The target is the RcsF protein from Pseudidiomarina sediminum.

Target sequence: MRLWLAALVALGSLAGCATVPESIPAGELERASQVEFIQPYELSRTDVSFTHLGTVYGASCQSPLASEKASQQVAMIRLKLATLEQQGNRVVFKRCEQNGEGSCSSGWRCEGEAYQMNPLR

Starting minibinder sequence: QGHYRRFSSFEEAVRYLAEQADRAERTGNEGYMLEAARSFLDNYRDLSFEEQSRKAQQALDRLLFELPMDTFYRLREILLEELYYREQLRRQQ

All structures and binding effects described here come from computed models of the complex, and none has been measured.

The first mutant changes Q to G at position 57, in the binder's third helix, and predicted affinity falls sharply. Q57 rests against the target's loop residues E36 and F37 and hydrogen bonds to the F37 backbone. Glycine has no side chain to do either and tends to loosen helices, which may be why the complex cannot be modelled reliably.

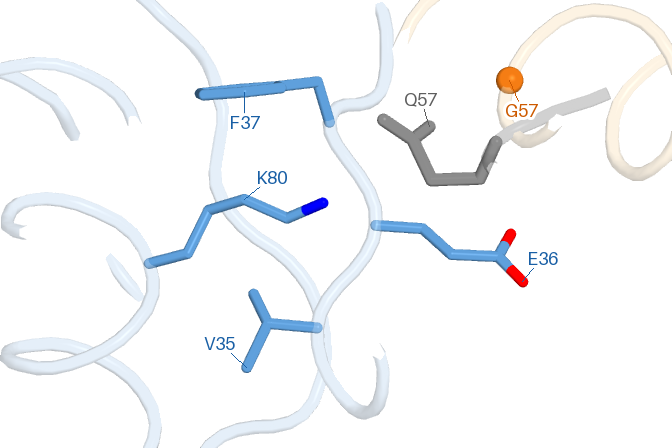
Q to G at position 57 near target E36, F37 and K80, with the old side chain in gray, the new one in orange and target residues in blue. Here and below, any dashes link polar atoms that lie close in one sampled model; the description keeps to bonds found in a majority of the models.

Changing E to Q at position 50, earlier in the same helix, is computed to be unfavorable. E50 forms salt bridges with the target's R45 and R90, although it also lies near the like-charged E36. The mutant's placement is uncertain, but removing the charge probably costs more in attraction than it saves in repulsion.

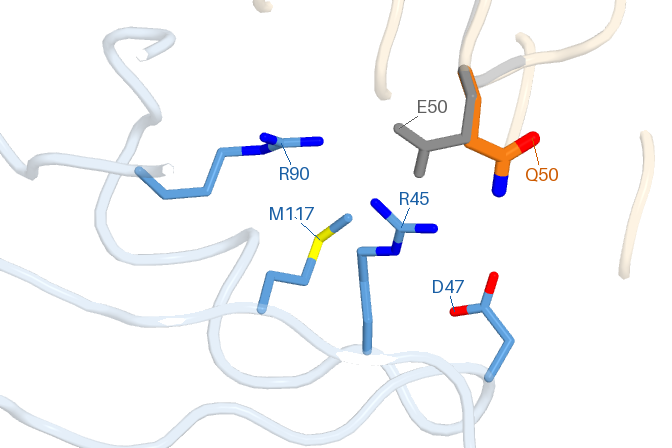
E to Q at position 50, overlaid on the earlier pose, with target R45, D47 and R90.

With L to Q at position 64, predicted affinity drops steeply. L64, late in the third helix, packs against Q73, M76 and I77 on a target helix. No dependable binding mode emerges for the mutant; a polar amide is probably a poor partner for the methionine and isoleucine.

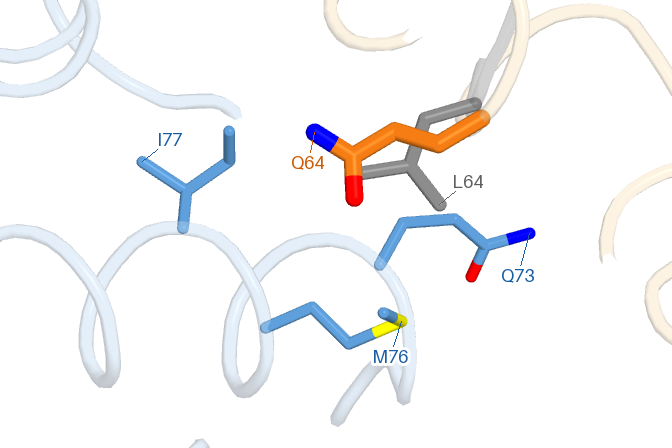
L to Q at position 64, overlaid on the earlier pose, with target Q73, M76 and I77.

L to N at position 67 is computed to be strongly unfavorable. L67 lies in the loop between the binder's third and fourth helices and only grazes target Q73, so its contacts do not explain the result or the uncertain docking. The leucine may instead support the binder's own fold.

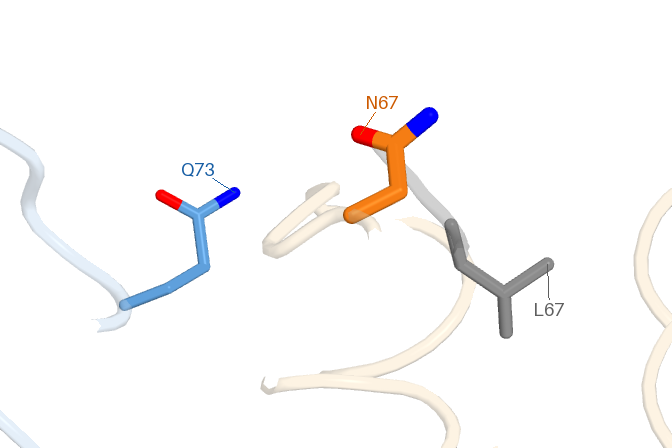
L to N at position 67, overlaid on the earlier pose, with target Q73.

For Y to W at position 84, in the fourth helix, predicted affinity rises substantially. The tyrosine packs against target Y41, while tryptophan keeps that contact and also reaches E42 and R45. Its larger ring system probably helps by covering more of this surface. Elsewhere, binder F65 gains contact with target L29. This mutant becomes the current lead.

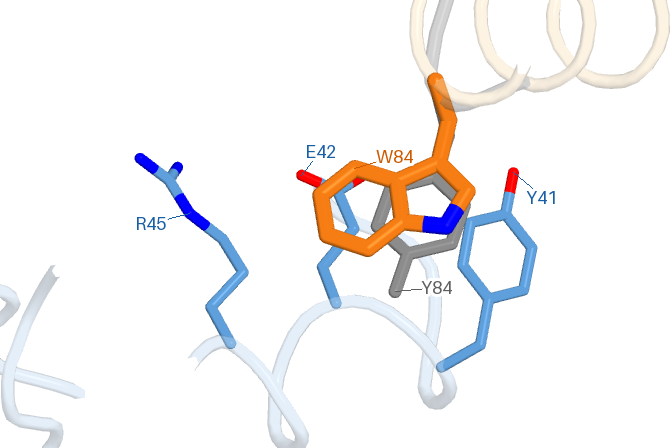
Y to W at position 84, with target Y41, E42 and R45.

On that background, L to Y at position 64 lowers predicted affinity by a wide margin. The leucine's fit against target Q73, M76 and I77 gives way to an unresolved binding mode. A rigid ring tipped with a hydroxyl may be too bulky for this site.

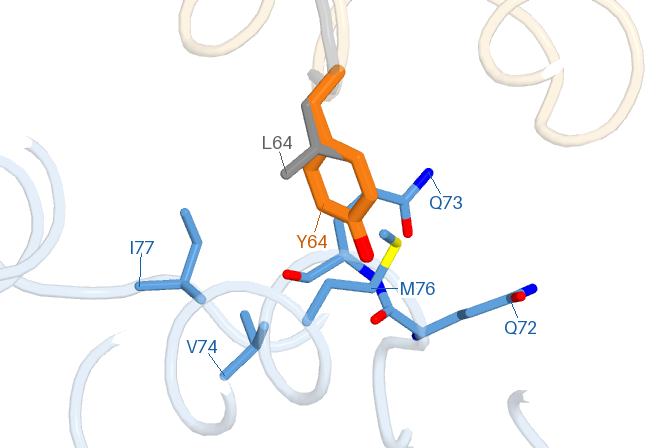
L to Y at position 64, overlaid on the earlier pose, with target Q72, Q73, M76 and I77.

Replacing E with L at position 50 is computed to be highly unfavorable. Leucine cannot form the salt bridges to target R45 and R90, and the model no longer settles on a clear complex. The loss exceeds that seen with glutamine, perhaps because leucine cannot even hydrogen bond to the arginines.

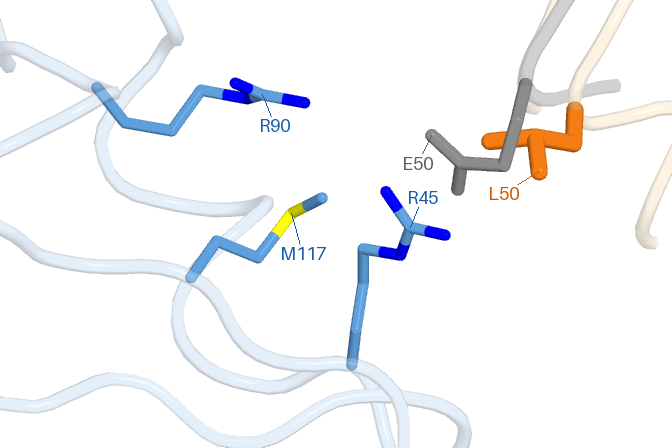
E to L at position 50, with target R45, R90 and M117.

Predicted affinity falls a long way with L to R at position 64. The mutation puts a long, charged side chain where leucine meets target M76 and I77. The resulting structure is unreliable, but burying a charge against those nonpolar residues would likely be costly.

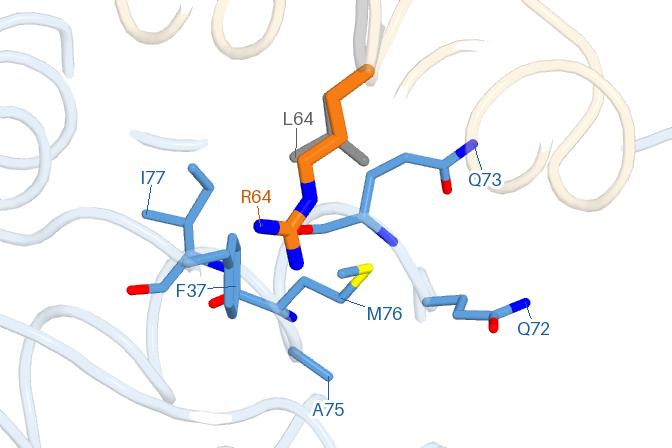
L to R at position 64, overlaid on the earlier pose, with target Q73, M76, I77 and their neighbors.

The mutant with L to T at position 64 also has much lower predicted affinity, and its position on the target is in doubt. Threonine is shorter and more polar than leucine and less suited to a helix, so it probably cannot reproduce the packing against target Q73, M76 and I77.

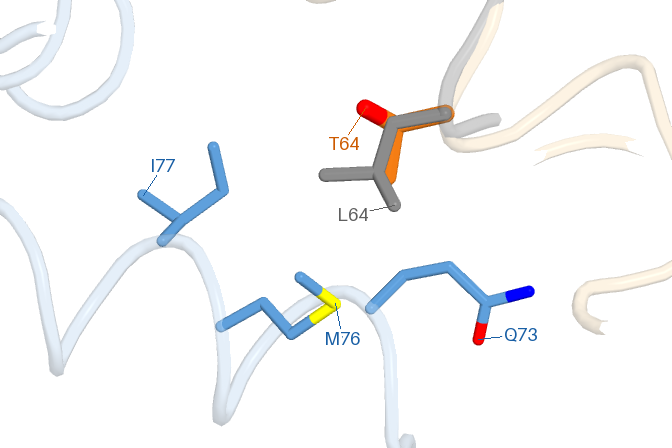
L to T at position 64, overlaid on the earlier pose, with target Q73, M76 and I77.

Next door, F to Q at position 65 is computed to be very unfavorable. In the current lead, F65 lies against the target's L29, Q73 and I77. The glutamine mutant yields no trustworthy arrangement, which suggests that this largely hydrophobic patch needs a nonpolar partner.

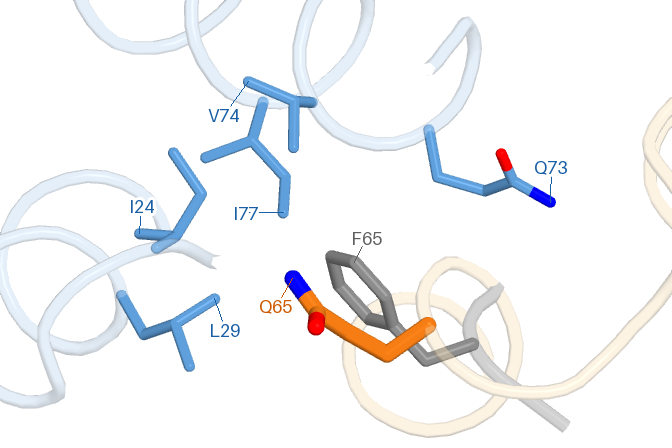
F to Q at position 65, with target L29, Q73 and I77.

Shortening Q to N at position 57 raises predicted affinity. Both residues pack against target E36 and hydrogen bond to the backbone of F37, so the contacts alone do not account for the gain. The shorter amide may hold the same bond with less loss of flexibility. N57 joins W84 in the current lead.

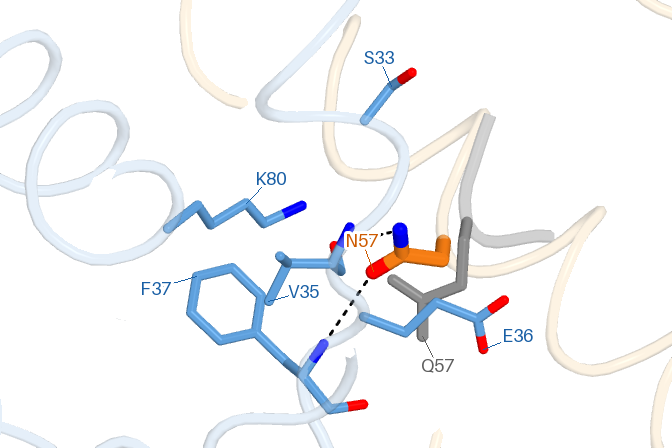
Q to N at position 57, with target S33, E36, F37 and K80.

L to R at position 64, now combined with N57, is again computed to be strongly unfavorable. As before, no convincing complex replaces the one in which leucine packs against target Q73, M76 and I77. The change at position 57 does not appear to make a charge here any more tolerable.

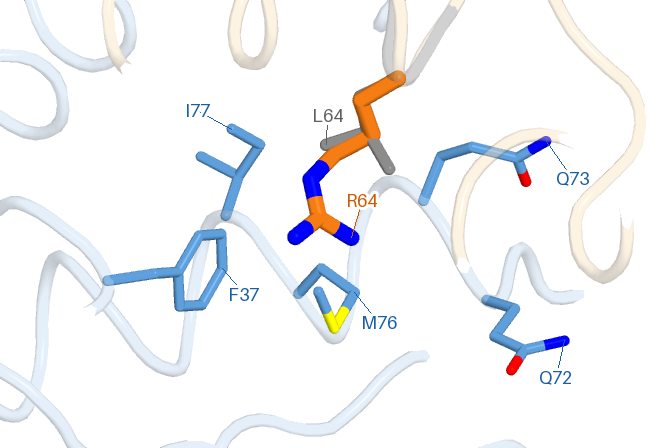
L to R at position 64 in the N57 background, overlaid on the earlier pose, with target Q73, M76 and I77.

With L to V at position 64, predicted affinity falls. Valine still touches target Q73 and I77 but no longer reaches M76. Binder F72 picks up contact with M76, while F65 loses L29. The loss is milder than with the similarly shaped threonine, suggesting that nonpolar character preserves part of the fit but leucine's length also matters.

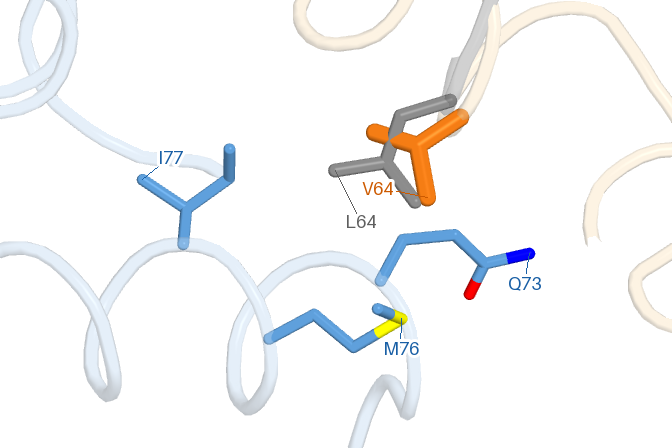
L to V at position 64, with target Q73, M76 and I77.

E to R at position 66, at the end of the third helix, leaves predicted affinity essentially unchanged. Neither side chain makes a consistent contact with the target, which probably explains why reversing the charge matters so little. Binder F72 gains contact with target M76 without a clear benefit, and the current lead keeps E66.

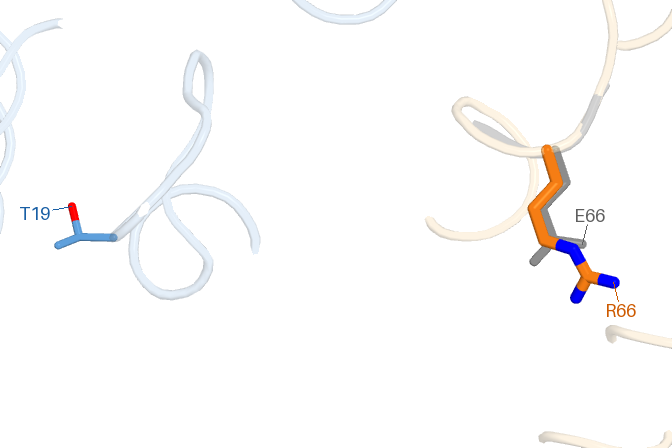
E to R at position 66, with target T19.

The mutation E to D at position 50 is computed to be favorable. Aspartate keeps the salt bridge to target R45 but gives up the one to R90, so the gain does not come from an added interaction at this position. Given the glutamine and leucine results, negative charge seems essential, and a shorter side chain may place it better for R45. The current lead now carries D50, N57 and W84.

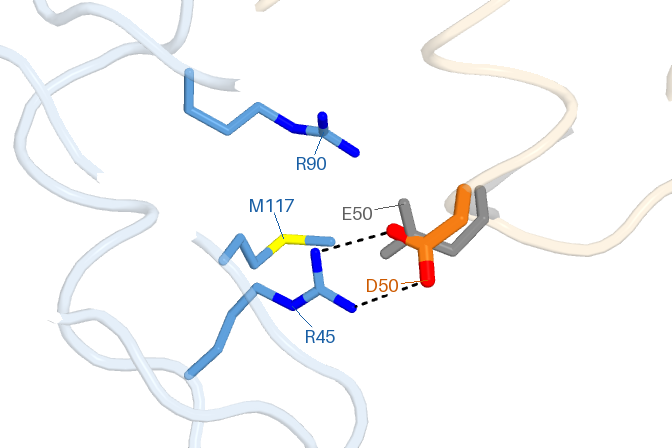
E to D at position 50, with target R45, R90 and M117.

Changing N to R at position 57 sends predicted affinity sharply down. In the current lead, N57 packs against target E36 and hydrogen bonds to both E36 and the F37 backbone. Arginine might in principle pair with E36, yet no well-defined complex results. It is probably too long for a site that suits a compact amide.

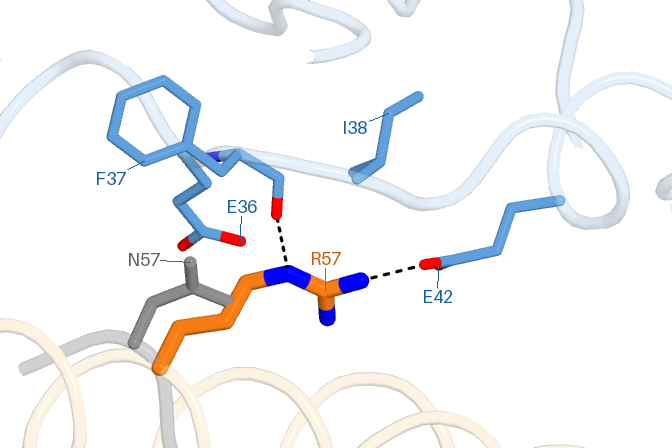
N to R at position 57, with target E36, F37, I38 and E42.

F to I at position 65 is computed to be roughly neutral. Isoleucine retains the contact with target L29 but loses Q73 and I77, while binder R76 gains packing against target F37. Set beside the glutamine result, this suggests that hydrophobicity matters more here than an aromatic ring. F65 stays in the current lead.

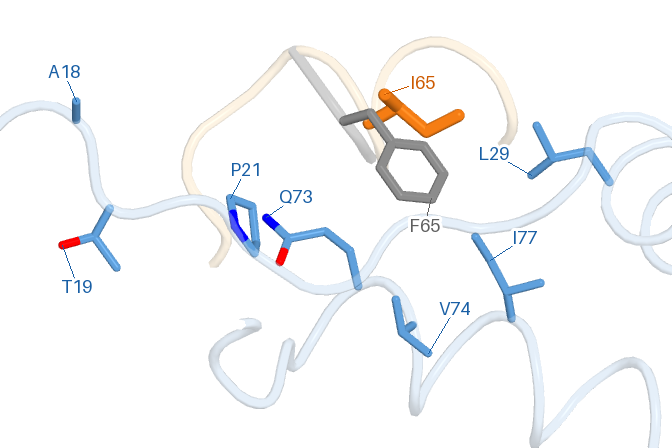
F to I at position 65, with target L29, Q73, I77 and their neighbors.

Trimming L to A at position 64 brings a large fall in predicted affinity. The packing against target Q73, M76 and I77 disappears, and the residue makes only a backbone hydrogen bond to Q73. Alanine suits helices and is nonpolar, so missing side-chain bulk is the likely cause.

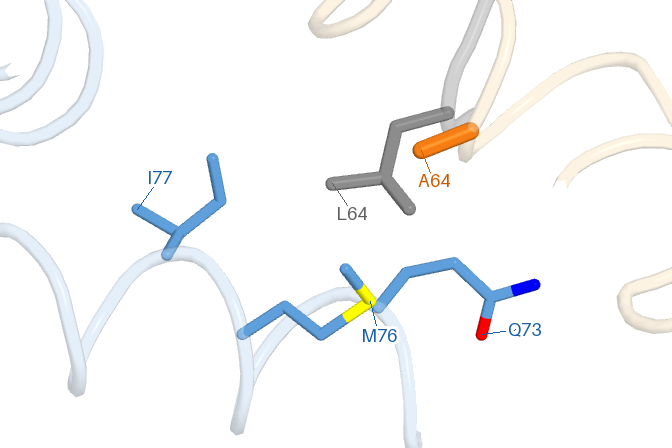
L to A at position 64, with target Q73, M76 and I77.

For R to F at position 54, in the third helix, predicted affinity stays about level. The arginine only brushes target E36, and phenylalanine makes similarly faint contact with S33 and E36. The position seems too peripheral for either chemistry to matter much, and the mutation is not carried forward.

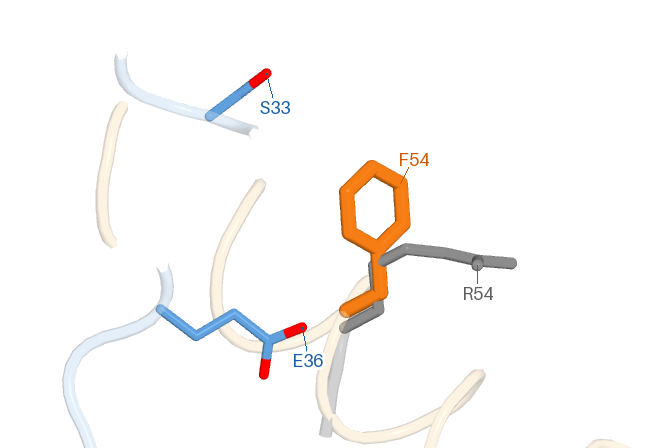
R to F at position 54, with target S33 and E36.

The best design overall combines E to D at position 50, Q to N at position 57 and Y to W at position 84. Its predicted affinity is far higher than that of the starting binder, and its interface is modelled with confidence.

Final sequence: QGHYRRFSSFEEAVRYLAEQADRAERTGNEGYMLEAARSFLDNYRDLSFDEQSRKANQALDRLLFELPMDTFYRLREILLEELWYREQLRRQQ

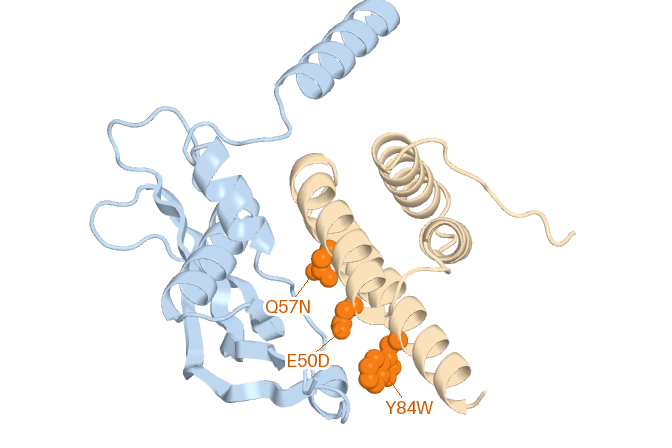
The whole final complex, with the target in pale blue, the binder in pale orange and the side chains that differ from the start as orange spheres.

Against RcsF, the predictions favor a hydrophobic center with short polar side chains farther along the same helix. Binder position 64 needs a side chain that fits target Q73, M76 and I77, and leucine outperforms every smaller, larger, polar or charged replacement tried. Position 65 needs a hydrophobe facing target L29, either phenylalanine or isoleucine. Position 57 favors an amide, preferably asparagine, bonded to the target's F37 backbone, and position 50 favors an acid, preferably aspartate, paired with target R45. At position 84, tryptophan spanning target Y41, E42 and R45 gives the largest predicted gain.

The final model also pairs binder D61 with target K80 and binder R91 with target D47, and sets binder Y73 against target Q72, M76 and F93, although these positions are untested by mutation. Positions 54 and 66 tolerate the changes tried. The predictions argue against removing the charge at position 50, using glycine or arginine at 57, making 64 or 65 polar, and replacing the loop leucine at 67 with asparagine, even though it makes little contact with the target.